The target is a glyoxalase family protein from Abiotrophia.

Target sequence: MMYQETFDLESVTLNVINLPYMVAFYQQALGMAILEESPERVGLGVQGSDRPLLYLEAVAAPQESQARYGLYHVAYLLPSREDLGTFLVHAIKQALPLIGASDHGYSEAIYLEDPEGNGIEVYRDKPISQWEIEPDGRIPGVTLEMDGQGVYDSAKPLDGPYKMPEGSRIGHIHLSVQDSKRAAVWWNQVLGMETKFQMSSAAWMSSGTYHHQLAANQWAGSRLAPQEPDQAGLKHFSIVASSPQEEAAIVSRAQDLGAQAQDLAGGWQVTDSNGISLVLRSL

Starting binder sequence: MSKKEFEKEFEEKLEELKEFVKTLDPEQREEFEKLIEQLQKVYEAYRSGDDSKLIKLAIQLKEELKKFIKRYAEAFLEVLFLLFKLARFFFFF

The predicted pose of the binder on its target:
Amino acid sequence: MMYQETFDLESVTLNVINLPYMVAFYQQALGMAILEESPERVGLGVQGSDRPLLYLEAVAAPQESQARYGLYHVAYLLPSREDLGTFLVHAIKQALPLIGASDHGYSEAIYLEDPEGNGIEVYRDKPISQWEIEPDGRIPGVTLEMDGQGVYDSAKPLDGPYKMPEGSRIGHIHLSVQDSKRAAVWWNQVLGMETKFQMSSAAWMSSGTYHHQLAANQWAGSRLAPQEPDQAGLKHFSIVASSPQEEAAIVSRAQDLGAQAQDLAGGWQVTDSNGISLVLRSL
Amino acid sequence: MSKKEFEKEFEEKLEELKEFVKTLDPEQREEFEKLIEQLQKVYEAYRSGDDSKLIKLAIQLKEELKKFIKRYAEAFLEVLFLLFKLARFFFFF
């Protein structure tokens, strides 16, 4: 783990109403390949990889629409600026549903949404020598204008359909929660993370020296419903602990905080008060 | 960034967009003027501190940006980047 992290983000699982349409979107928009497939569940990721980054699971359309906590964005980390530029050219030519772009000081990021409204960030990291790291280890994020022309001009020519670059991964996950300070305390304790940056309404956290593996905001307000296992949106995110000892420690800390830890084949599931579920294993 | 620095930067970028719009055909100009009106409404809600109105208008702006980007981004790449600069204040992280 490059940043002394004690876990890696492995995948995200989304419950989706229109599985075929959503699969087609991620293949076209992010250039993902189908790595696993069944009638109700598809695993997507980098072509040639043995592990999906994204699982899409079919669920029934709700009879009553209800706003719920859960996912704000999944952030896909691309290996280079040139890869981000190639994505931007692709996104423009394919008229993808882009909603913005920013320079966060440590990264350049492009934002879009999938057809069911789940947030997507596609980004590249700047070299760590360019990050503003405070003496206490804090890494404040900013929202500067992205050098869109520079990113666009860095693109490589496409030889055929766009494909997610080799080496792409989930870089971080941003959650929508009731109380961002409470969520930060809870997830920091469970995952052995520290807050790298915070605002009154949001926090950014990692288990090592990366700018953040997890973020949480309370921008949707305090009165949303918790996420449910059979409702559209975030079903869970998945991590791989750095060791069996770290996996056991994560489970123990979650249990000490009163969470149910369910034994799954090959791992564990833990759920917070917002209905947000973590699935974890170790190698 | 301070609130005053944000307001100055937003207003400067909005004026750049308005100047660009003056160079367009009438039909394109009408569509850009609608988008500018929505940007102004979101900005006014931000300045007034009316969070409920800001959230409602920001959602509407997001929908208009998606439509606009789909239609015009390839034809007006420099405007796409200007819109990214303007929108980053209302939709990010």

All structures and binding effects here are computed rather than measured, and they may be mistaken.

Q: The binder's Phe81, in helix 4, rests against target Gly148, Gln149 and Tyr152, while its tail residue Phe92 makes a backbone hydrogen bond to target Tyr72. True or false: p.Phe81Tyr + p.Phe92Met weakens predicted binding.

A: True, and greatly, so the starting design remains the parent sequence. The mutant has no reliable modelled placement on the target. Tyrosine's hydroxyl may fit poorly against the target helix, but either substitution could be responsible.

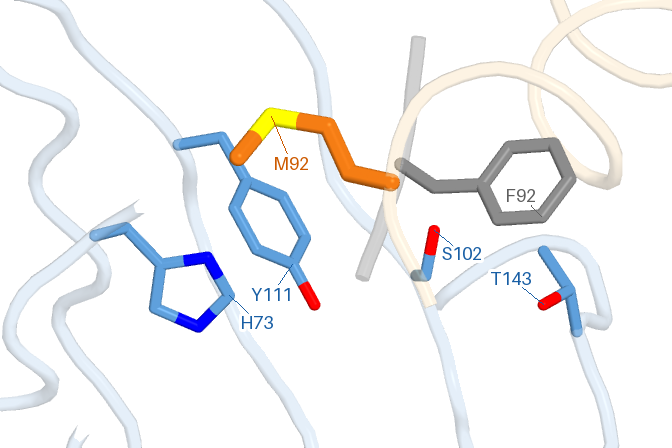
p.Phe92Met near target His73, Ser102, Tyr111 and Thr143, with the old side chain gray, the new one orange and target residues blue. The close-ups each come from a single predicted structure, whose polar contacts are dashed; only those that persist from model to model count as bonds in the text.

Q: Binder Lys13 in helix 1 and Lys85 in helix 4 both form salt bridges with target Glu145. Would p.Lys13Arg + p.Lys85Glu be preferred over the parent sequence for engaging the target?

A: No, the parent is predicted to bind far better, and the mutant's position is uncertain. Arginine preserves a positive charge, whereas glutamate brings a negative one toward Glu145. Repulsion is plausible, though the pair doesn't isolate it.

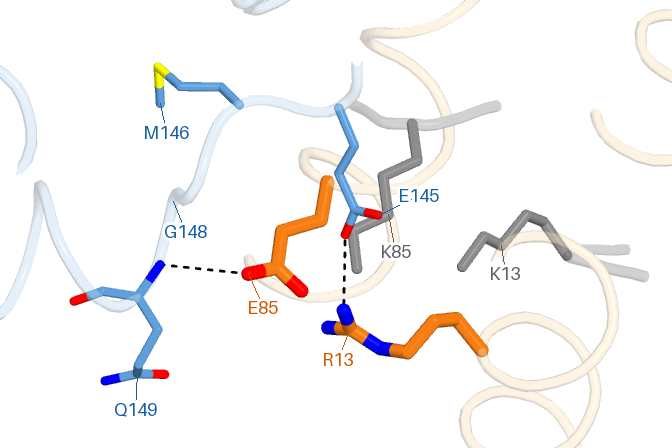
p.Lys13Arg + p.Lys85Glu with target Glu145, Met146, Gly148 and Gln149.

Q: Binder Ala73, in helix 3, grazes target Ile92. The terminal Phe93 lies against target His104 and hydrogen-bonds through its backbone to His174. Is p.Ala73Val + p.Phe93Leu a gain or a loss for binding?

A: Seemingly a large loss, with no dependable complex predicted, so both are dropped. Leucine may miss the aromatic ring's packing, or branched valine may suit the helix poorly.

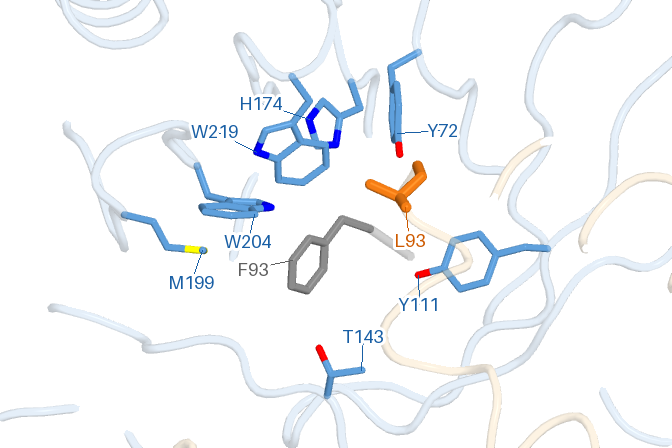
p.Phe93Leu overlaid on the parent's pose, near target Tyr72, His174, Trp204 and Trp219.

Q: Binder Phe84, in helix 4, covers target Leu98, Gly100 and Ala101, and Phe92 has its backbone bond to target Tyr72. If p.Phe84Ile + p.Phe92Trp were the only difference from the parent sequence, would binding remain the same?

A: No, it is predicted to fall sharply, leaving no convincing pose, and the parent stays. A flat ring may cover those small target residues better than isoleucine can, though the bulkier tryptophan could also be at fault.

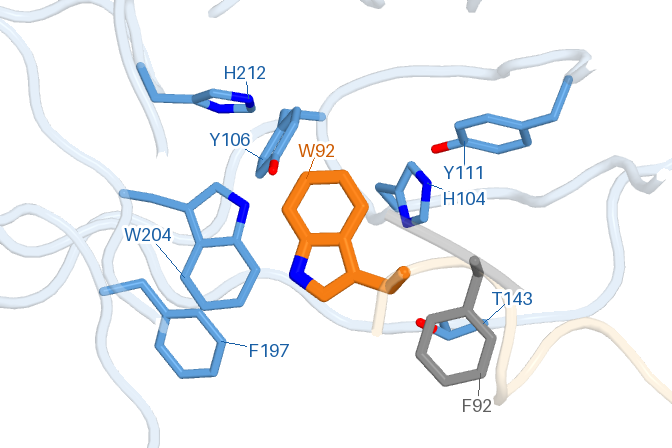
p.Phe92Trp among target His104, Tyr106, Tyr111, Phe197 and Trp204.

Q: Return to binder Phe81, against target Gly148, Gln149 and Tyr152. True or false: p.Phe81Trp alone makes a weaker binder in the prediction.

A: True, much weaker, and it is discarded. No trustworthy pose emerges. Both tryptophan and the earlier tyrosine add size and a polar group, suggesting a snug site suited to phenylalanine.

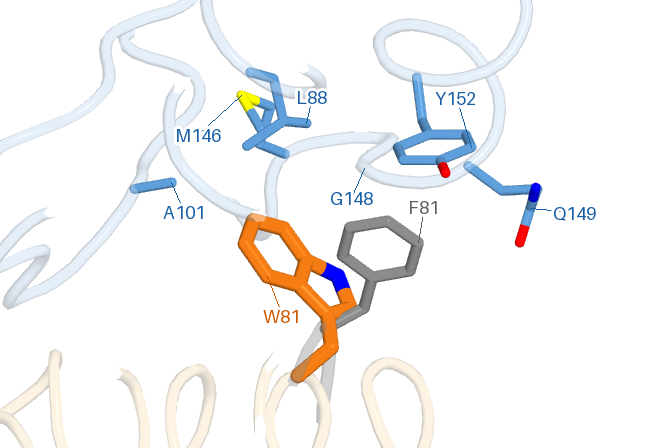
p.Phe81Trp overlaid on the parent's pose, near target Gly148, Gln149 and Tyr152.

Q: Binder Glu9, in helix 1, has no consistent contact with the target. Would p.Glu9Leu be preferred over the parent sequence?

A: No, the parent is expected to bind far better. The mutant cannot be placed with confidence, and the contacts don't explain why.

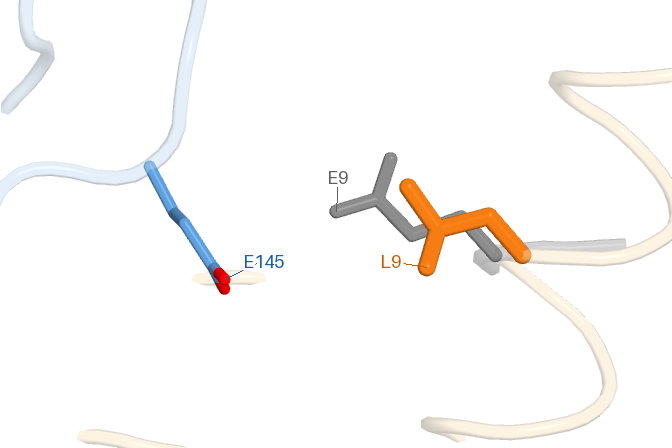
p.Glu9Leu overlaid on the parent's pose, near target Glu145.

Q: Binder Lys62, in helix 3, lies against target Ile99 and Glu113, forming a salt bridge with the latter. Would you call p.Lys62Leu a gain or a loss?

A: A large predicted loss, without a settled pose, so lysine stays. Leucine could still offer Ile99 a hydrophobic surface, but it cannot pair with Glu113, which probably matters here.

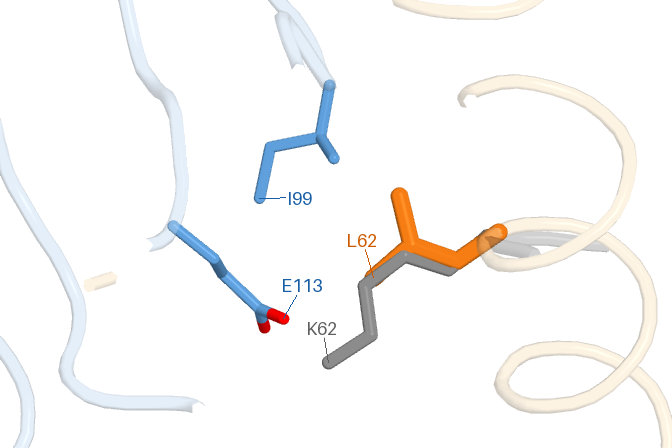
p.Lys62Leu overlaid on the parent's pose, beside target Ile99 and Glu113.

Q: Binder Leu80, in helix 4, nestles against target Ile92. With p.Leu80Arg as the only difference, would binding remain the same?

A: No, computed binding drops steeply, and the parent is kept. The mutant finds no credible placement, perhaps because burying a charge against a hydrophobic patch is costly.

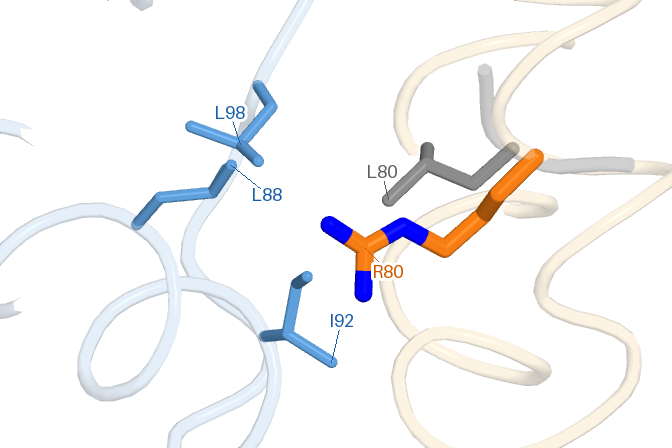
p.Leu80Arg overlaid on the parent's pose, near target Leu88, Ile92 and Leu98.

Q: Binder Lys13 pairs with target Glu145, and Phe92 bonds through its backbone to target Tyr72. True or false: p.Lys13Arg + p.Phe92Pro weakens predicted binding.

A: False, it becomes far stronger, and this mutant becomes the parent sequence. Arg13 keeps the salt bridge, while Pro92 keeps the backbone bond and adds packing against target Trp219. Binder Phe84 now reaches target Leu88, although Lys85 loses its bridge to Glu145 in this model. Proline may steady the tail by restricting its backbone, but neither substitution is tested alone, so the credit belongs to the pair.

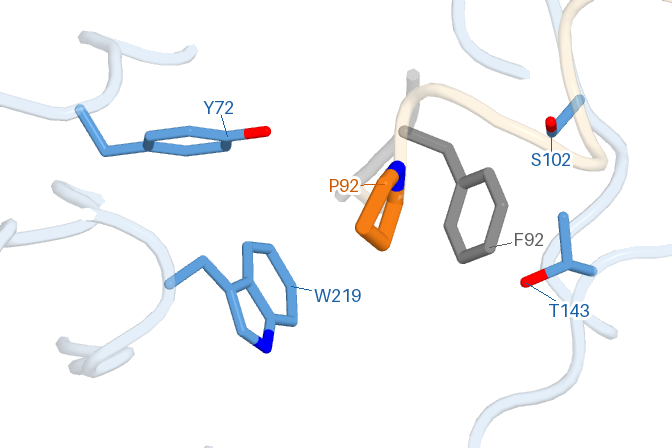
p.Phe92Pro with target Tyr72, Ser102, Thr143 and Trp219.

Q: In this parent, the binder's terminal Phe93 touches target His104. Would p.Phe93Trp be preferred for engaging the target?

A: Yes, it is predicted to bind better, and becomes the new parent sequence. Trp93 retains His104, reaches target Gly141, Trp204 and Trp219, and makes a backbone hydrogen bond to Tyr72. Binder Pro92 gives up Trp219, while Phe91 gains target Ile99. The larger ring system probably fills this aromatic pocket more completely.

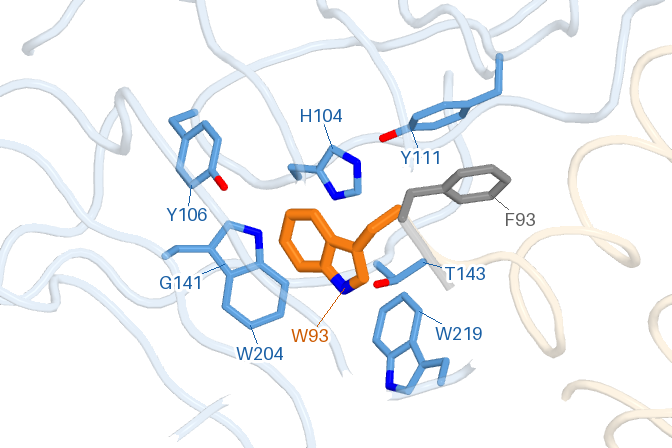
p.Phe93Trp among target His104, Gly141, Trp204 and Trp219.

Q: Binder Asp51, in helix 3, makes no lasting contact with the target. In your view, is p.Asp51Met a gain or a loss?

A: Seemingly a loss in the prediction, so aspartate stays. Met51 makes no lasting contact either, yet binder Trp93 cedes target Tyr72 and Trp219 to Pro92, and binder Glu9 approaches the like-charged target Glu145. The effect appears indirect, and the contacts don't reveal its origin.

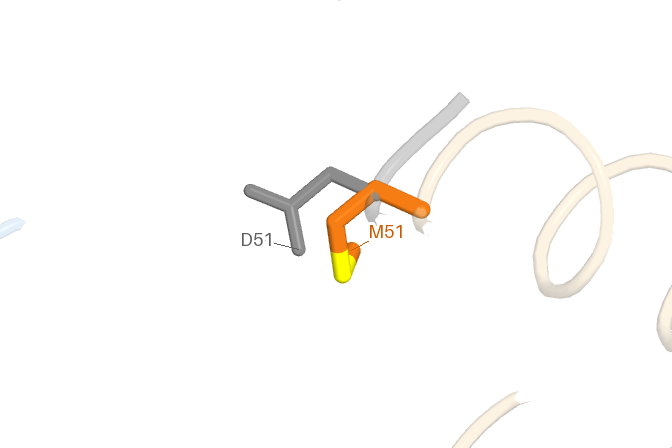
p.Asp51Met, with no target residue close enough to draw.

Q: Binder Ile69, in helix 3, sits on target Leu98 and Ile99, whereas Leu82, in helix 4, has no regular target partner. With p.Ile69Val + p.Leu82Val, would binding remain the same?

A: No, it is expected to decrease greatly, and neither is kept. Val69 holds Leu98 but loses Ile99, and Val82 only brushes target Glu145. Despite new contacts elsewhere, binder Lys70, Leu80 and Phe81 lose target Ala95, Ile92 and Gln149, respectively. Shorter side chains may let the helices shift, though their separate effects are unknown.

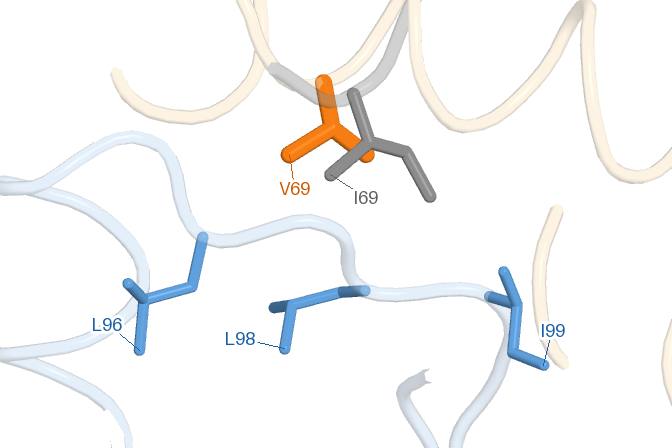
p.Ile69Val beside target Leu96, Leu98 and Ile99.

Q: Binder Ala73 makes only glancing contact with target Ile92. True or false: p.Ala73Gly weakens predicted binding.

A: True, and the parent stands. Gly73 still skims Ile92, but nearby packing rearranges: binder Leu65 and Ile69 gain contacts, while Lys70 loses target Ala95 and Phe84 loses target Leu98. Glycine, like the earlier valine, favors helices less than alanine does, which may loosen helix 3.

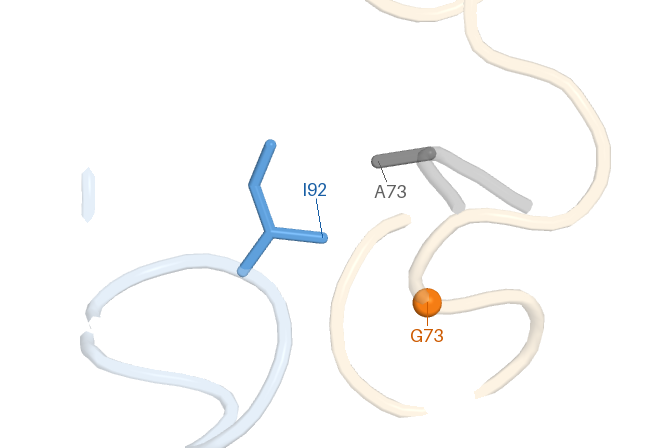
p.Ala73Gly near target Ile92, with the old binder overlaid on the new pose.

Q: Binder Arg88, in helix 4, runs along target Thr143, Leu144 and Glu145, bonding to the Thr143 backbone and forming a salt bridge with Glu145. Trp93 touches target Tyr72, His104, Gly141, Trp204 and Trp219. Would p.Arg88Thr + p.Trp93Phe be preferred over the parent sequence?

A: No, the parent is predicted to bind far better and is retained. Thr88 touches target Ser102 and Thr143 but loses both polar bonds, and Phe93 meets only target Tyr111. Phenylalanine already fared worse than tryptophan here, and losing arginine's reach and charge probably adds to the cost.

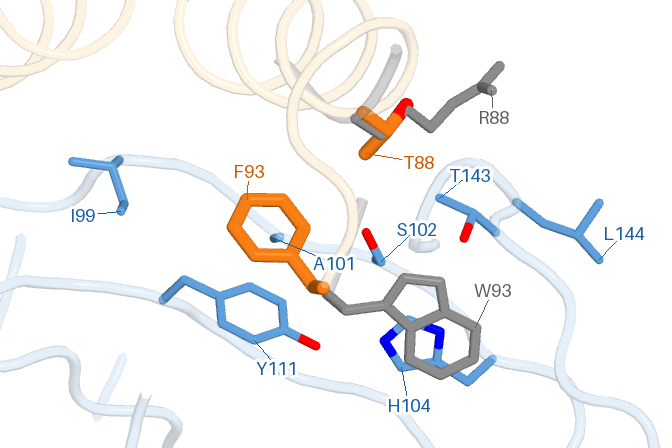
p.Arg88Thr + p.Trp93Phe near target Ser102, His104, Tyr111 and Thr143.

The best design overall carries p.Lys13Arg + p.Phe92Pro + p.Phe93Trp, with a confidently modelled interface and far better predicted binding than the start.

Final binder sequence: MSKKEFEKEFEERLEELKEFVKTLDPEQREEFEKLIEQLQKVYEAYRSGDDSKLIKLAIQLKEELKKFIKRYAEAFLEVLFLLFKLARFFFPW

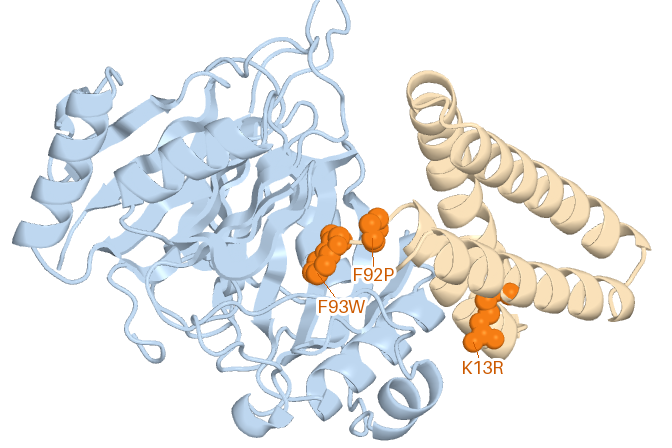
The final complex, with the target pale blue, the binder pale orange and side chains that differ from the start as orange spheres.

So what does this target want? The predictions favor positive binder side chains near its acidic residues: Arg13, Lys85 and Arg88 around Glu145, and Lys62 and Lys66 at Glu113. They favor hydrophobic cover for target Leu88, Ile92, Leu98 and Ile99, supplied by binder Ile69, Leu80 and Phe84, with Phe81 against target Gly148, Gln149 and Tyr152. In the binder's tail, they favor tryptophan at 93 for the pocket lined by target His104, Trp204 and Trp219, preceded by proline, whose benefit is seen only together with Arg13.

In the binder, the predictions discourage removing the charge at 62, adding one at 80, enlarging Phe81 and putting glycine at 73. An acid at 85 and smaller residues at 69, 84 or 88 also look unfavorable, though that evidence comes from paired substitutions. Even Glu9 and Asp51, which have no steady target partner, are predicted to serve better than the hydrophobic replacements tried.